Student: A phenylalanine sits in the middle of the site on our target, protein Mo25 from malvids. How does the 73-residue minibinder meet it?

The target sequence is: MKMKIDIMKNTSSPLFQFFDIYERLLTSSNYVTRRQSLKLLSDFLLEPPNSHIMKKFILEVRYMKVIMTLLKDSSKNIQISAFHIFKIFVANPSKPQEVKIILARNHEKLLELLHNLSPGKGSEDDQFEEEKELIIEEIQKMSRLKNLQL

The starting binder is: SMARALRKFLKKMLRVVDAGNFDDDNGDDVAKAVAEMREAIKEFFKAVRKLEKEEAKEAKDKKDGKGKKDKKD

Here is the predicted structure of the unmutated complex.
Amino acid sequence: MKMKIDIMKNTSSPLFQFFDIYERLLTSSNYVTRRQSLKLLSDFLLEPPNSHIMKKFILEVRYMKVIMTLLKDSSKNIQISAFHIFKIFVANPSKPQEVKIILARNHEKLLELLHNLSPGKGSEDDQFEEEKELIIEEIQKMSRLKNLQL
Amino acid sequence: SMARALRKFLKKMLRVVDAGNFDDDNGDDVAKAVAEMREAIKEFFKAVRKLEKEEAKEAKDKKDGKGKKDKKD
Repeated sequence: MKMKIDIMKNTSSPLFQFFDIYERLLTSSNYVTRRQSLKLLSDFLLEPPNSHIMKKFILEVRYMKVIMTLLKDSSKNIQISAFHIFKIFVANPSKPQEVKIILARNHEKLLELLHNLSPGKGSEDDQFEEEKELIIEEIQKMSRLKNLQL
Repeated sequence: SMARALRKFLKKMLRVVDAGNFDDDNGDDVAKAVAEMREAIKEFFKAVRKLEKEEAKEAKDKKDGKGKKDKKD
């Protein structure tokens, strides 16, 4: 039964209700649940037919905060999967102001997390490092160019 | 509809939570529950995409019309 979840957001669209419910999987204390549910979400959101759904997801600060917490997870597998979603929040050229504010406030911690993030073995690591470098650069711009911007 | 697909997802999600709460053998049980949840998510996202196509078509009929936001669900 979906008891406690409905109390939190009763006027949301079904899509946002789905994401609110999904958050409980992403914050599970069970590692397998957390890892598999995050990977599954990432796979669906990154498929090209779902781009409009991804666009709605990345406008929400609440969901970015969940993903940022997963970047700090003790598991490298979870950190990598979280990065593949987090990068879309940062790369969105139409970021809401609240998203920009949160990223700028947390830039030092985010840069530290990204610096220590490494790809899995046995796969094409060059693209991962290129994406990581681009995201680091974007966060640095937000932290440095408060009065000059672009 | 999206409401029905959302309820299917919720049922499968609860089975993932239940499997994760038992610490014995839960790796296989969680994996099986996640596989079933994958299908529910697929159906839900398909329903969302279908609604988005219908809304885009109505907006393109240049008469934005009609019931702009029909809240319903």

Tutor: That is target F18, and both binder helices close around it: L6 and F9 from helix 1, and I41, F44 and F45 from helix 2. All the structures and binding effects we discuss are computed, and none has been checked by experiment.

Student: Each round builds on the best design so far, the parent. Suppose the binder first takes F9E and K42M. Does it become a poorer binder?

Tutor: Yes, a poorer one, by prediction. Binder F9 lies against target F18, I21 and Y22, whereas glutamate finds no lasting partner. Binder M42 touches target F44 just as lysine does. The binder also shifts, rearranging the contacts along helix 1. A charge facing an oily patch is the likelier problem, though the changes are not separated here.

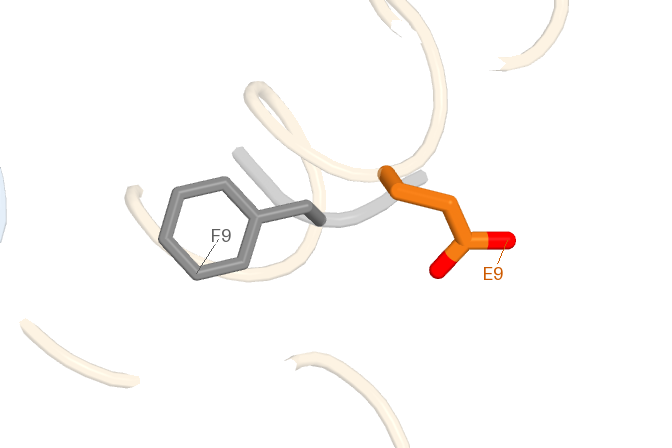
F9E, with the old binder laid onto the new pose, shows the old side chain in gray and the new in orange; target residues, blue in close-ups, are too distant to appear. Each close-up shows one of several predicted models, with close polar atoms joined by dashes; only those that persist from model to model count as bonds in the text.

Student: How should a variant with M2Q and R49W rank against the parent?

Tutor: Below it in predicted binding. Binder M2, at the start of helix 1, rests on target P14, and glutamine lets go. Binder R49 touches target P49 and hydrogen-bonds to N50; tryptophan trades these for contact with target H52. Either change could be responsible.

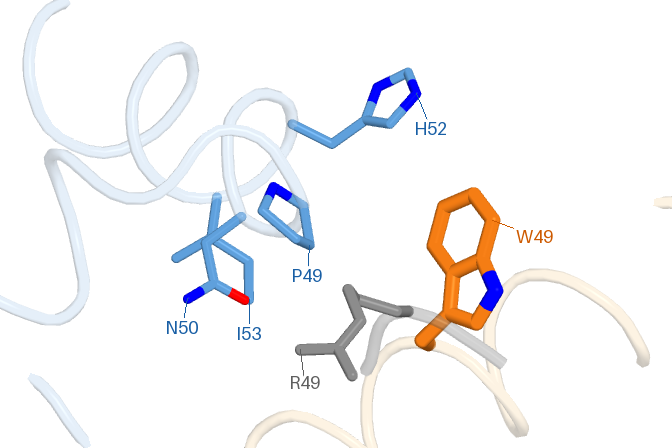
R49W is shown with target P49, N50, H52 and I53.

Student: Does L10I improve recognition of the target?

Tutor: No, predicted recognition is about the same, so the parent stays. Both isomers reach target I21 from helix 1, which suggests that this contact tolerates different branching. Elsewhere, binder V30 parts from target V32 without evident cost.

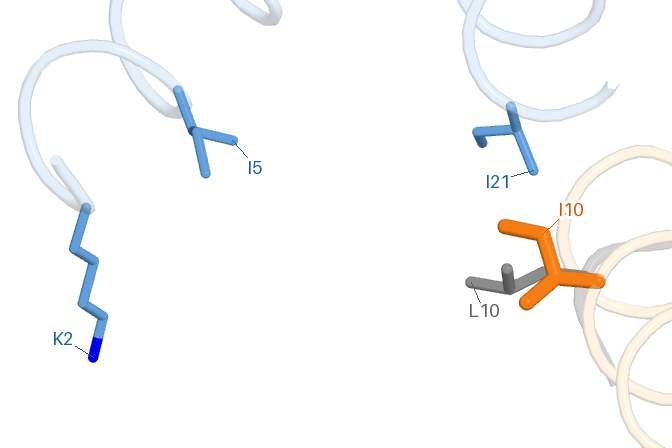
L10I is shown with target K2, I5 and I21.

Student: Would you expect G20L with R49F to loosen the binder's hold?

Tutor: Yes, the modelled hold loosens. Binder L20 keeps glycine's backbone hydrogen bond to target N30 and adds contact with V32 and T33. But binder F49 leaves target P49 and N50 for H52, and binder F45 loses target L45. Both aromatic replacements for R49 give up its hydrogen bond, a plausible cost, although neither is tried alone.

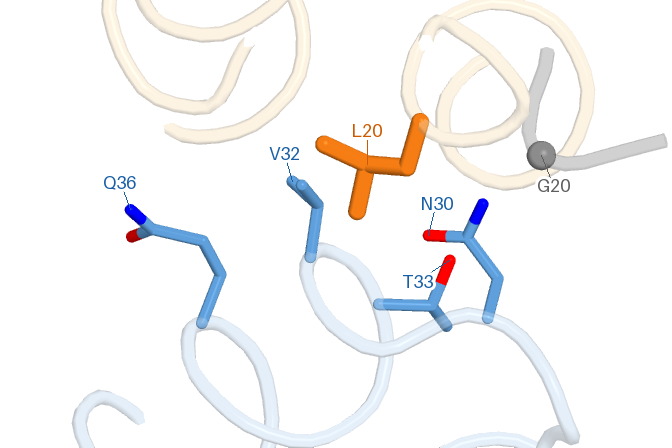
G20L is shown with target N30, V32, T33 and Q36.

Student: Would I41L with E52K tighten or loosen the grip?

Tutor: Loosen it, the predictions say. Binder I41 nestles among target F18, Y22, L40 and F44, and leucine misses Y22. Further along helix 2, E52 forms a salt bridge with target K56; lysine reverses the charge and rests on target H52 instead. The altered shape, the lost bridge or both may matter.

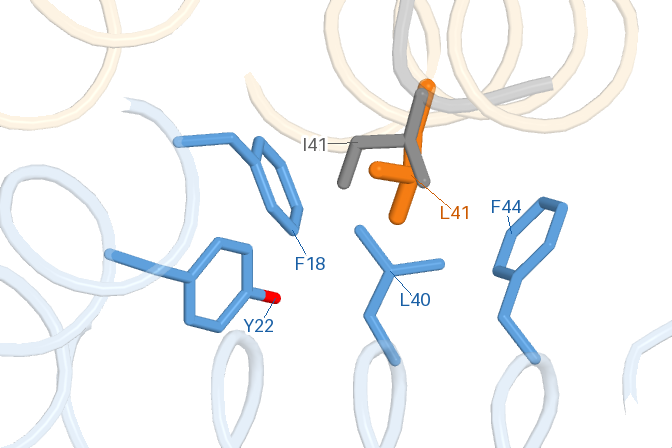
I41L is shown with target F18, Y22, L40 and F44.

Student: Suppose F9Y and L10F are present. Is this a poorer binder?

Tutor: Yes, it is predicted to be poorer. Binder F10 meets target I21 as leucine does, but binder Y9 keeps only target F18, losing I21 and Y22. That points toward position 9, without clearing position 10.

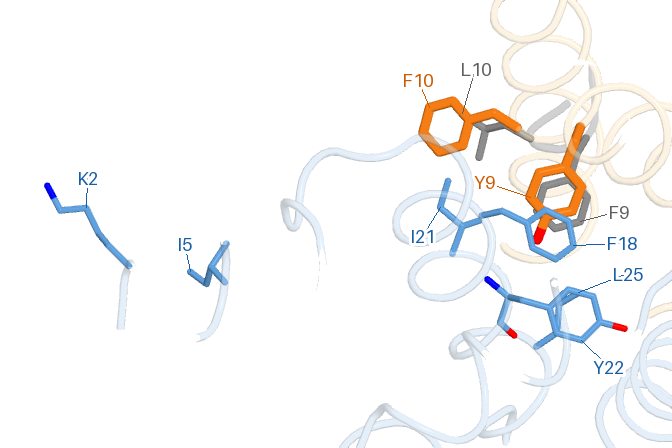
L10F and F9Y are shown with target K2, I5, F18, I21, Y22 and L25.

Student: Where does L10Y with V48I rank against the parent?

Tutor: Above it in computed binding, and this becomes the new parent. Binder Y10 still lies on target I21, and binder I48, in helix 2, still meets target L15 and I53. The larger side chains may fill their spaces more fully, but the unchanged partners do not explain the gain or show which change supplies it.

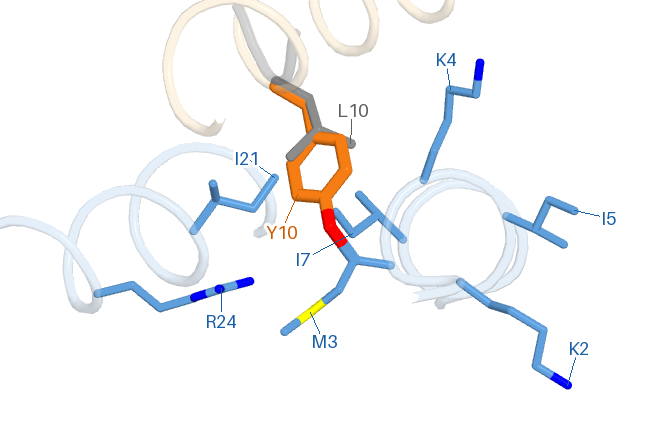
L10Y is shown with target residues including M3, I5, I21 and R24.

Student: Do F9M and E52P give this new parent better recognition?

Tutor: No, predicted recognition becomes far worse. Binder M9 retains target F18 but lacks the ring's reach to I21 and Y22. Binder P52 gives up both target H52 and the salt bridge to K56. Proline also lacks the backbone hydrogen that a helix uses, so both changes could do harm.

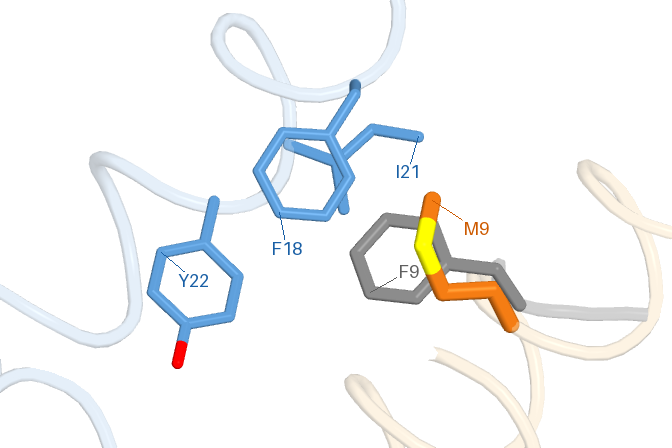
F9M is shown with target F18, I21 and Y22.

Student: Would you expect F9Y alone to loosen the hold?

Tutor: Yes, it loosens in the model. Yet tyrosine keeps target F18, I21 and Y22, and even adds hydrogen bonding to the backbone of F18 and Y22. The contacts alone do not explain the loss. Perhaps taking a hydroxyl out of water and fitting it into this nonpolar spot costs more than those bonds repay.

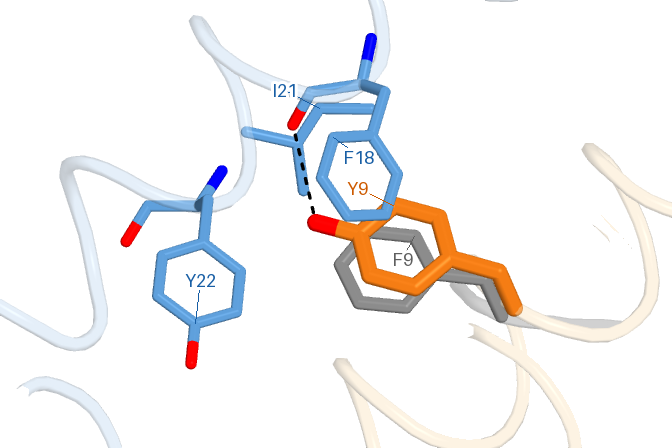
F9Y is shown with target F18, I21 and Y22.

Student: Would E52M tighten or loosen the grip?

Tutor: Tighten it, by prediction, so M52 joins Y10 and I48 in the parent. Glutamate touches target H52 and pairs with K56; methionine lies against H52, I53 and K56. The salt bridge goes, as does one between binder R38 and target D43. Exposed charge pairs often contribute little, and a flexible nonpolar chain reaching I53 seems to be worth more here.

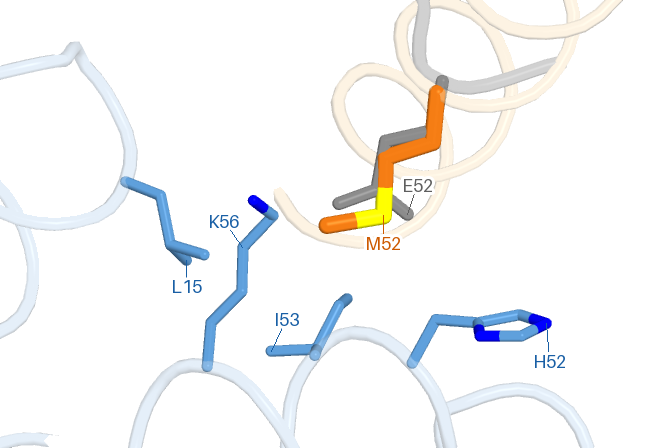
E52M is shown with target L15, H52, I53 and K56.

Student: Suppose L6F is added. Does binding suffer?

Tutor: No, it is expected to be about as good as before, and the parent keeps L6. In helix 1, leucine touches target I5, P14, Q17 and F18. Phenylalanine keeps Q17 and F18 but exchanges I5 and P14 for I21, apparently an even trade.

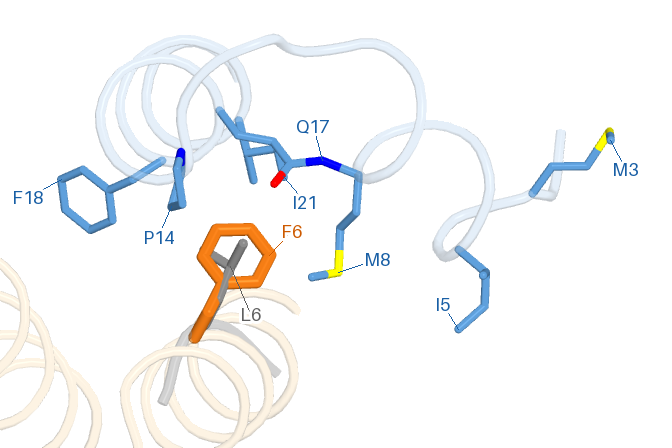
L6F is shown with target residues including I5, P14, Q17, F18 and I21.

Student: How does F9Y rank against the parent now that M52 is present?

Tutor: Far below it in predicted binding. Tyrosine again keeps phenylalanine's partners and hydrogen-bonds to the backbone of target F18. Elsewhere, binder L6, M37 and F44 lose target F18, L25 and L15 respectively, while binder V17 and F22 gain contacts. Making room for the hydroxyl may disturb the fit of both helices.

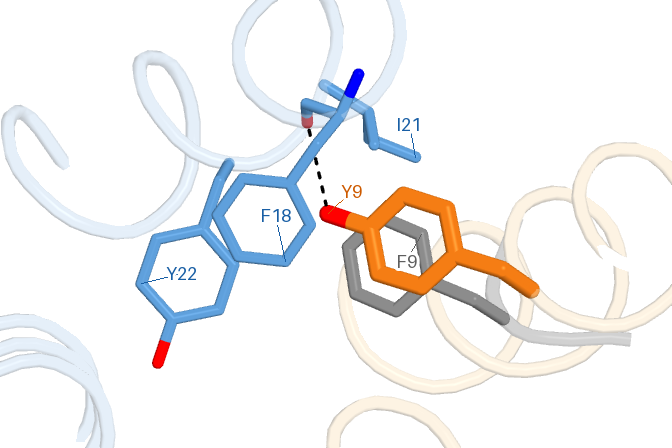
F9Y is shown beside target F18, I21 and Y22.

Student: Does R7Q improve recognition?

Tutor: No, computed recognition worsens greatly. Binder R7, in helix 1, leans on M3 in a loop at the target's amino terminus, and the shorter glutamine makes no stable contact. Arginine's reach may matter, but that loss hardly explains so large an effect.

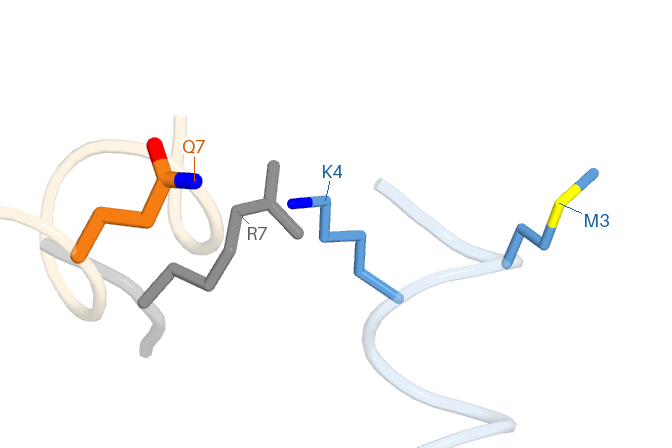
R7Q is shown with target M3 and K4.

Student: Would you expect L51I to loosen the hold?

Tutor: Yes, the predicted hold loosens. Neither residue at this helix 2 position consistently touches the target, and binder R38 even regains its salt bridge to target D43, so the contacts offer no explanation. Isoleucine branches close to the backbone and may suit this stretch of helix less well.

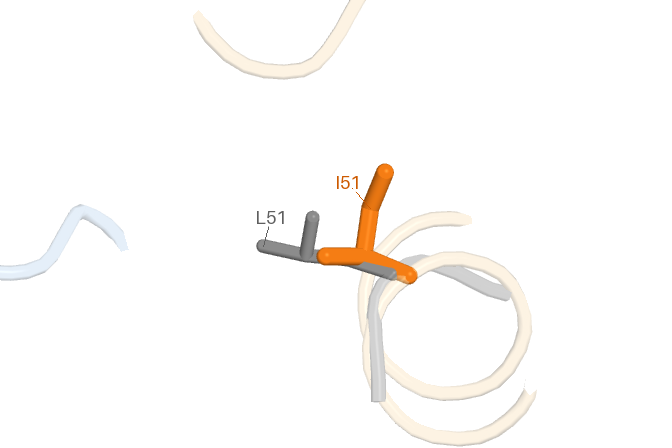
L51I is shown with no target residue near enough to draw.

Student: Would A31I tighten or loosen the grip?

Tutor: Likely neither, according to the model. Binder A31, in helix 2, only grazes target Q36, while isoleucine settles against it. Extra nonpolar contact with this polar residue seems to bring little, and the change is not kept.

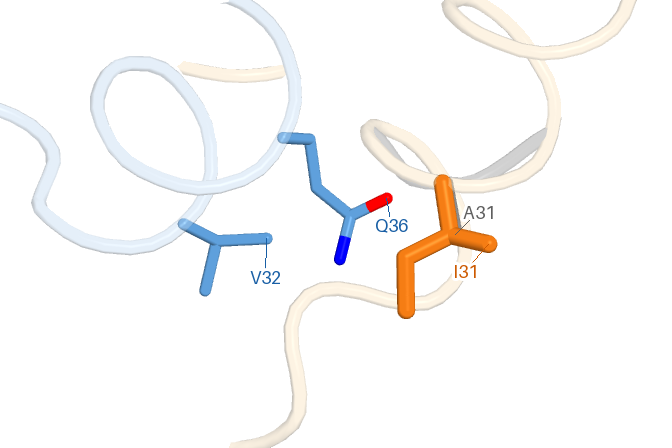
A31I is shown with target V32 and Q36.

Student: Suppose F9Y comes with A33R. Is the binder poorer?

Tutor: Yes, far poorer in the prediction. Binder Y9 now has no lasting contact with target F18, I21 or Y22, and position 33 has no regular partner before or after. The backbone hydrogen bond to target N30 also passes from binder G20 to F22. F9Y alone does comparable harm, so the effect of A33R is unclear.

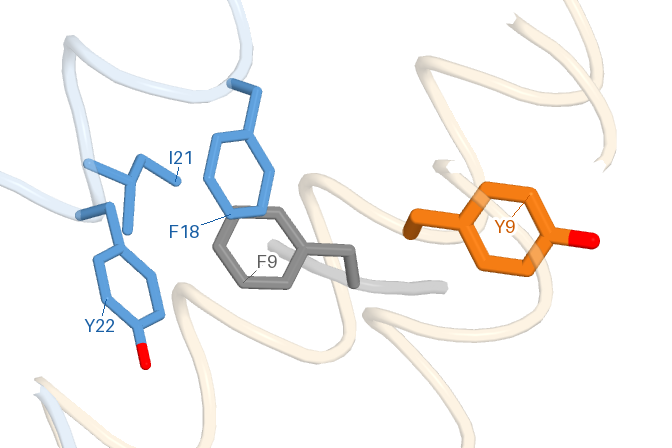
F9Y is shown near target F18, I21 and Y22.

Student: How should L6F with V17L rank against the parent?

Tutor: About level in predicted binding, so neither is carried forward. Binder F6 makes the same trade as before. Binder V17, in helix 1, just brushes target L25, whereas leucine rests on both R24 and L25. Since L6F alone is also neutral, that added reach appears to contribute little.

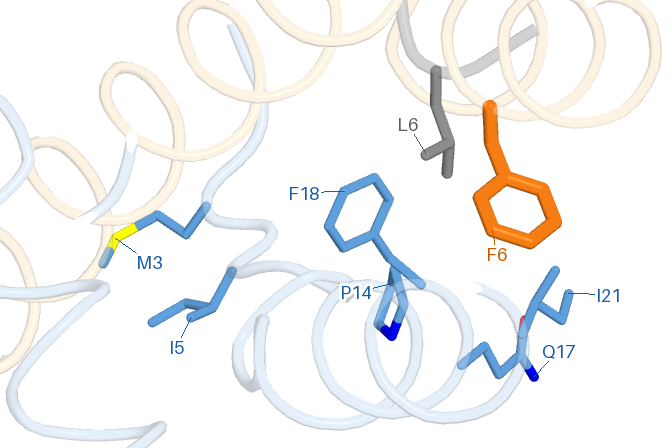
L6F is shown with target M3, I5, P14, Q17, F18 and I21.

Student: Do K42Y and F44Y in the binder improve recognition?

Tutor: No, modelled recognition is essentially unaffected, and the parent stands. Binder Y42 touches target F44 as lysine does. Binder Y44 keeps target P14 and F18 and adds a hydrogen bond to the P14 backbone, but loses L15. Gains and losses may cancel.

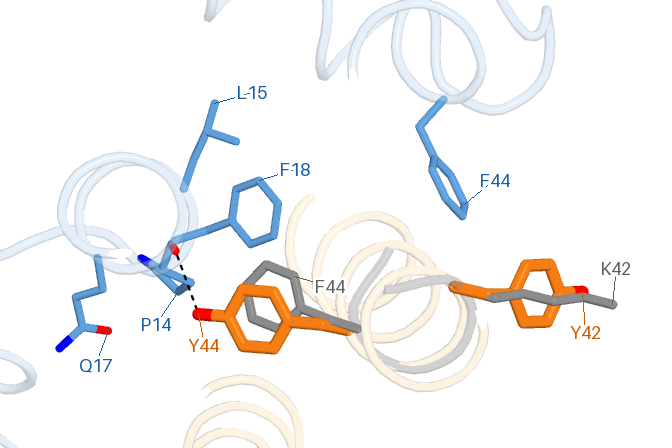
Binder F44Y and K42Y are shown with target P14, L15, Q17, F18 and F44.

Student: Which design comes out best overall?

Tutor: The one carrying L10Y, V48I and E52M. It is predicted to bind far better than the start, with a confidently modelled interface.

Its sequence is: SMARALRKFYKKMLRVVDAGNFDDDNGDDVAKAVAEMREAIKEFFKAIRKLMKEEAKEAKDKKDGKGKKDKKD

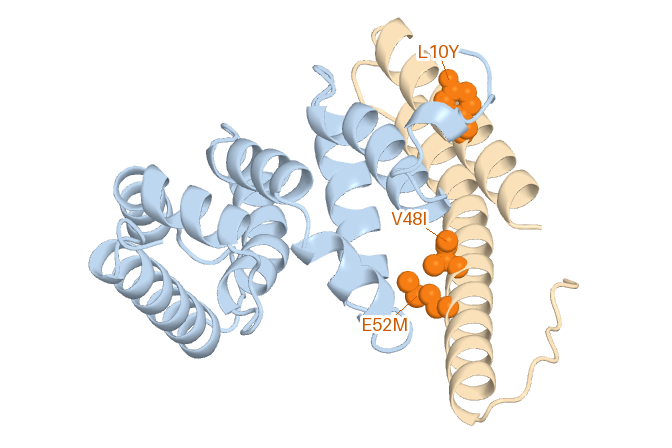
The whole final complex shows the target in pale blue and the binder in pale orange, with the L10Y, V48I and E52M side chains as orange spheres.

Student: So what does this target want from a binder?

Tutor: The predictions favor a nonpolar face around target F18, supplied by binder L6, F9, I41, F44 and F45. The clearest preference is phenylalanine at binder position 9, against target F18, I21 and Y22. They also favor methionine at 52, beside target H52, I53 and K56, and the pairing of tyrosine at 10, on target I21, with isoleucine at 48, on target L15 and I53.

They support keeping binder R7 and L51 and, less certainly because the changes come paired, I41 and the hydrogen-bonding R49. Extra bulk at binder positions 6, 17 and 31 is tolerated without predicted gain, as are tyrosines at 42 and 44 together. The things to avoid are a hydroxyl at position 9, even when it forms hydrogen bonds, and probably a charged or flexible side chain there, aromatic rings at 49, and lysine or proline at 52.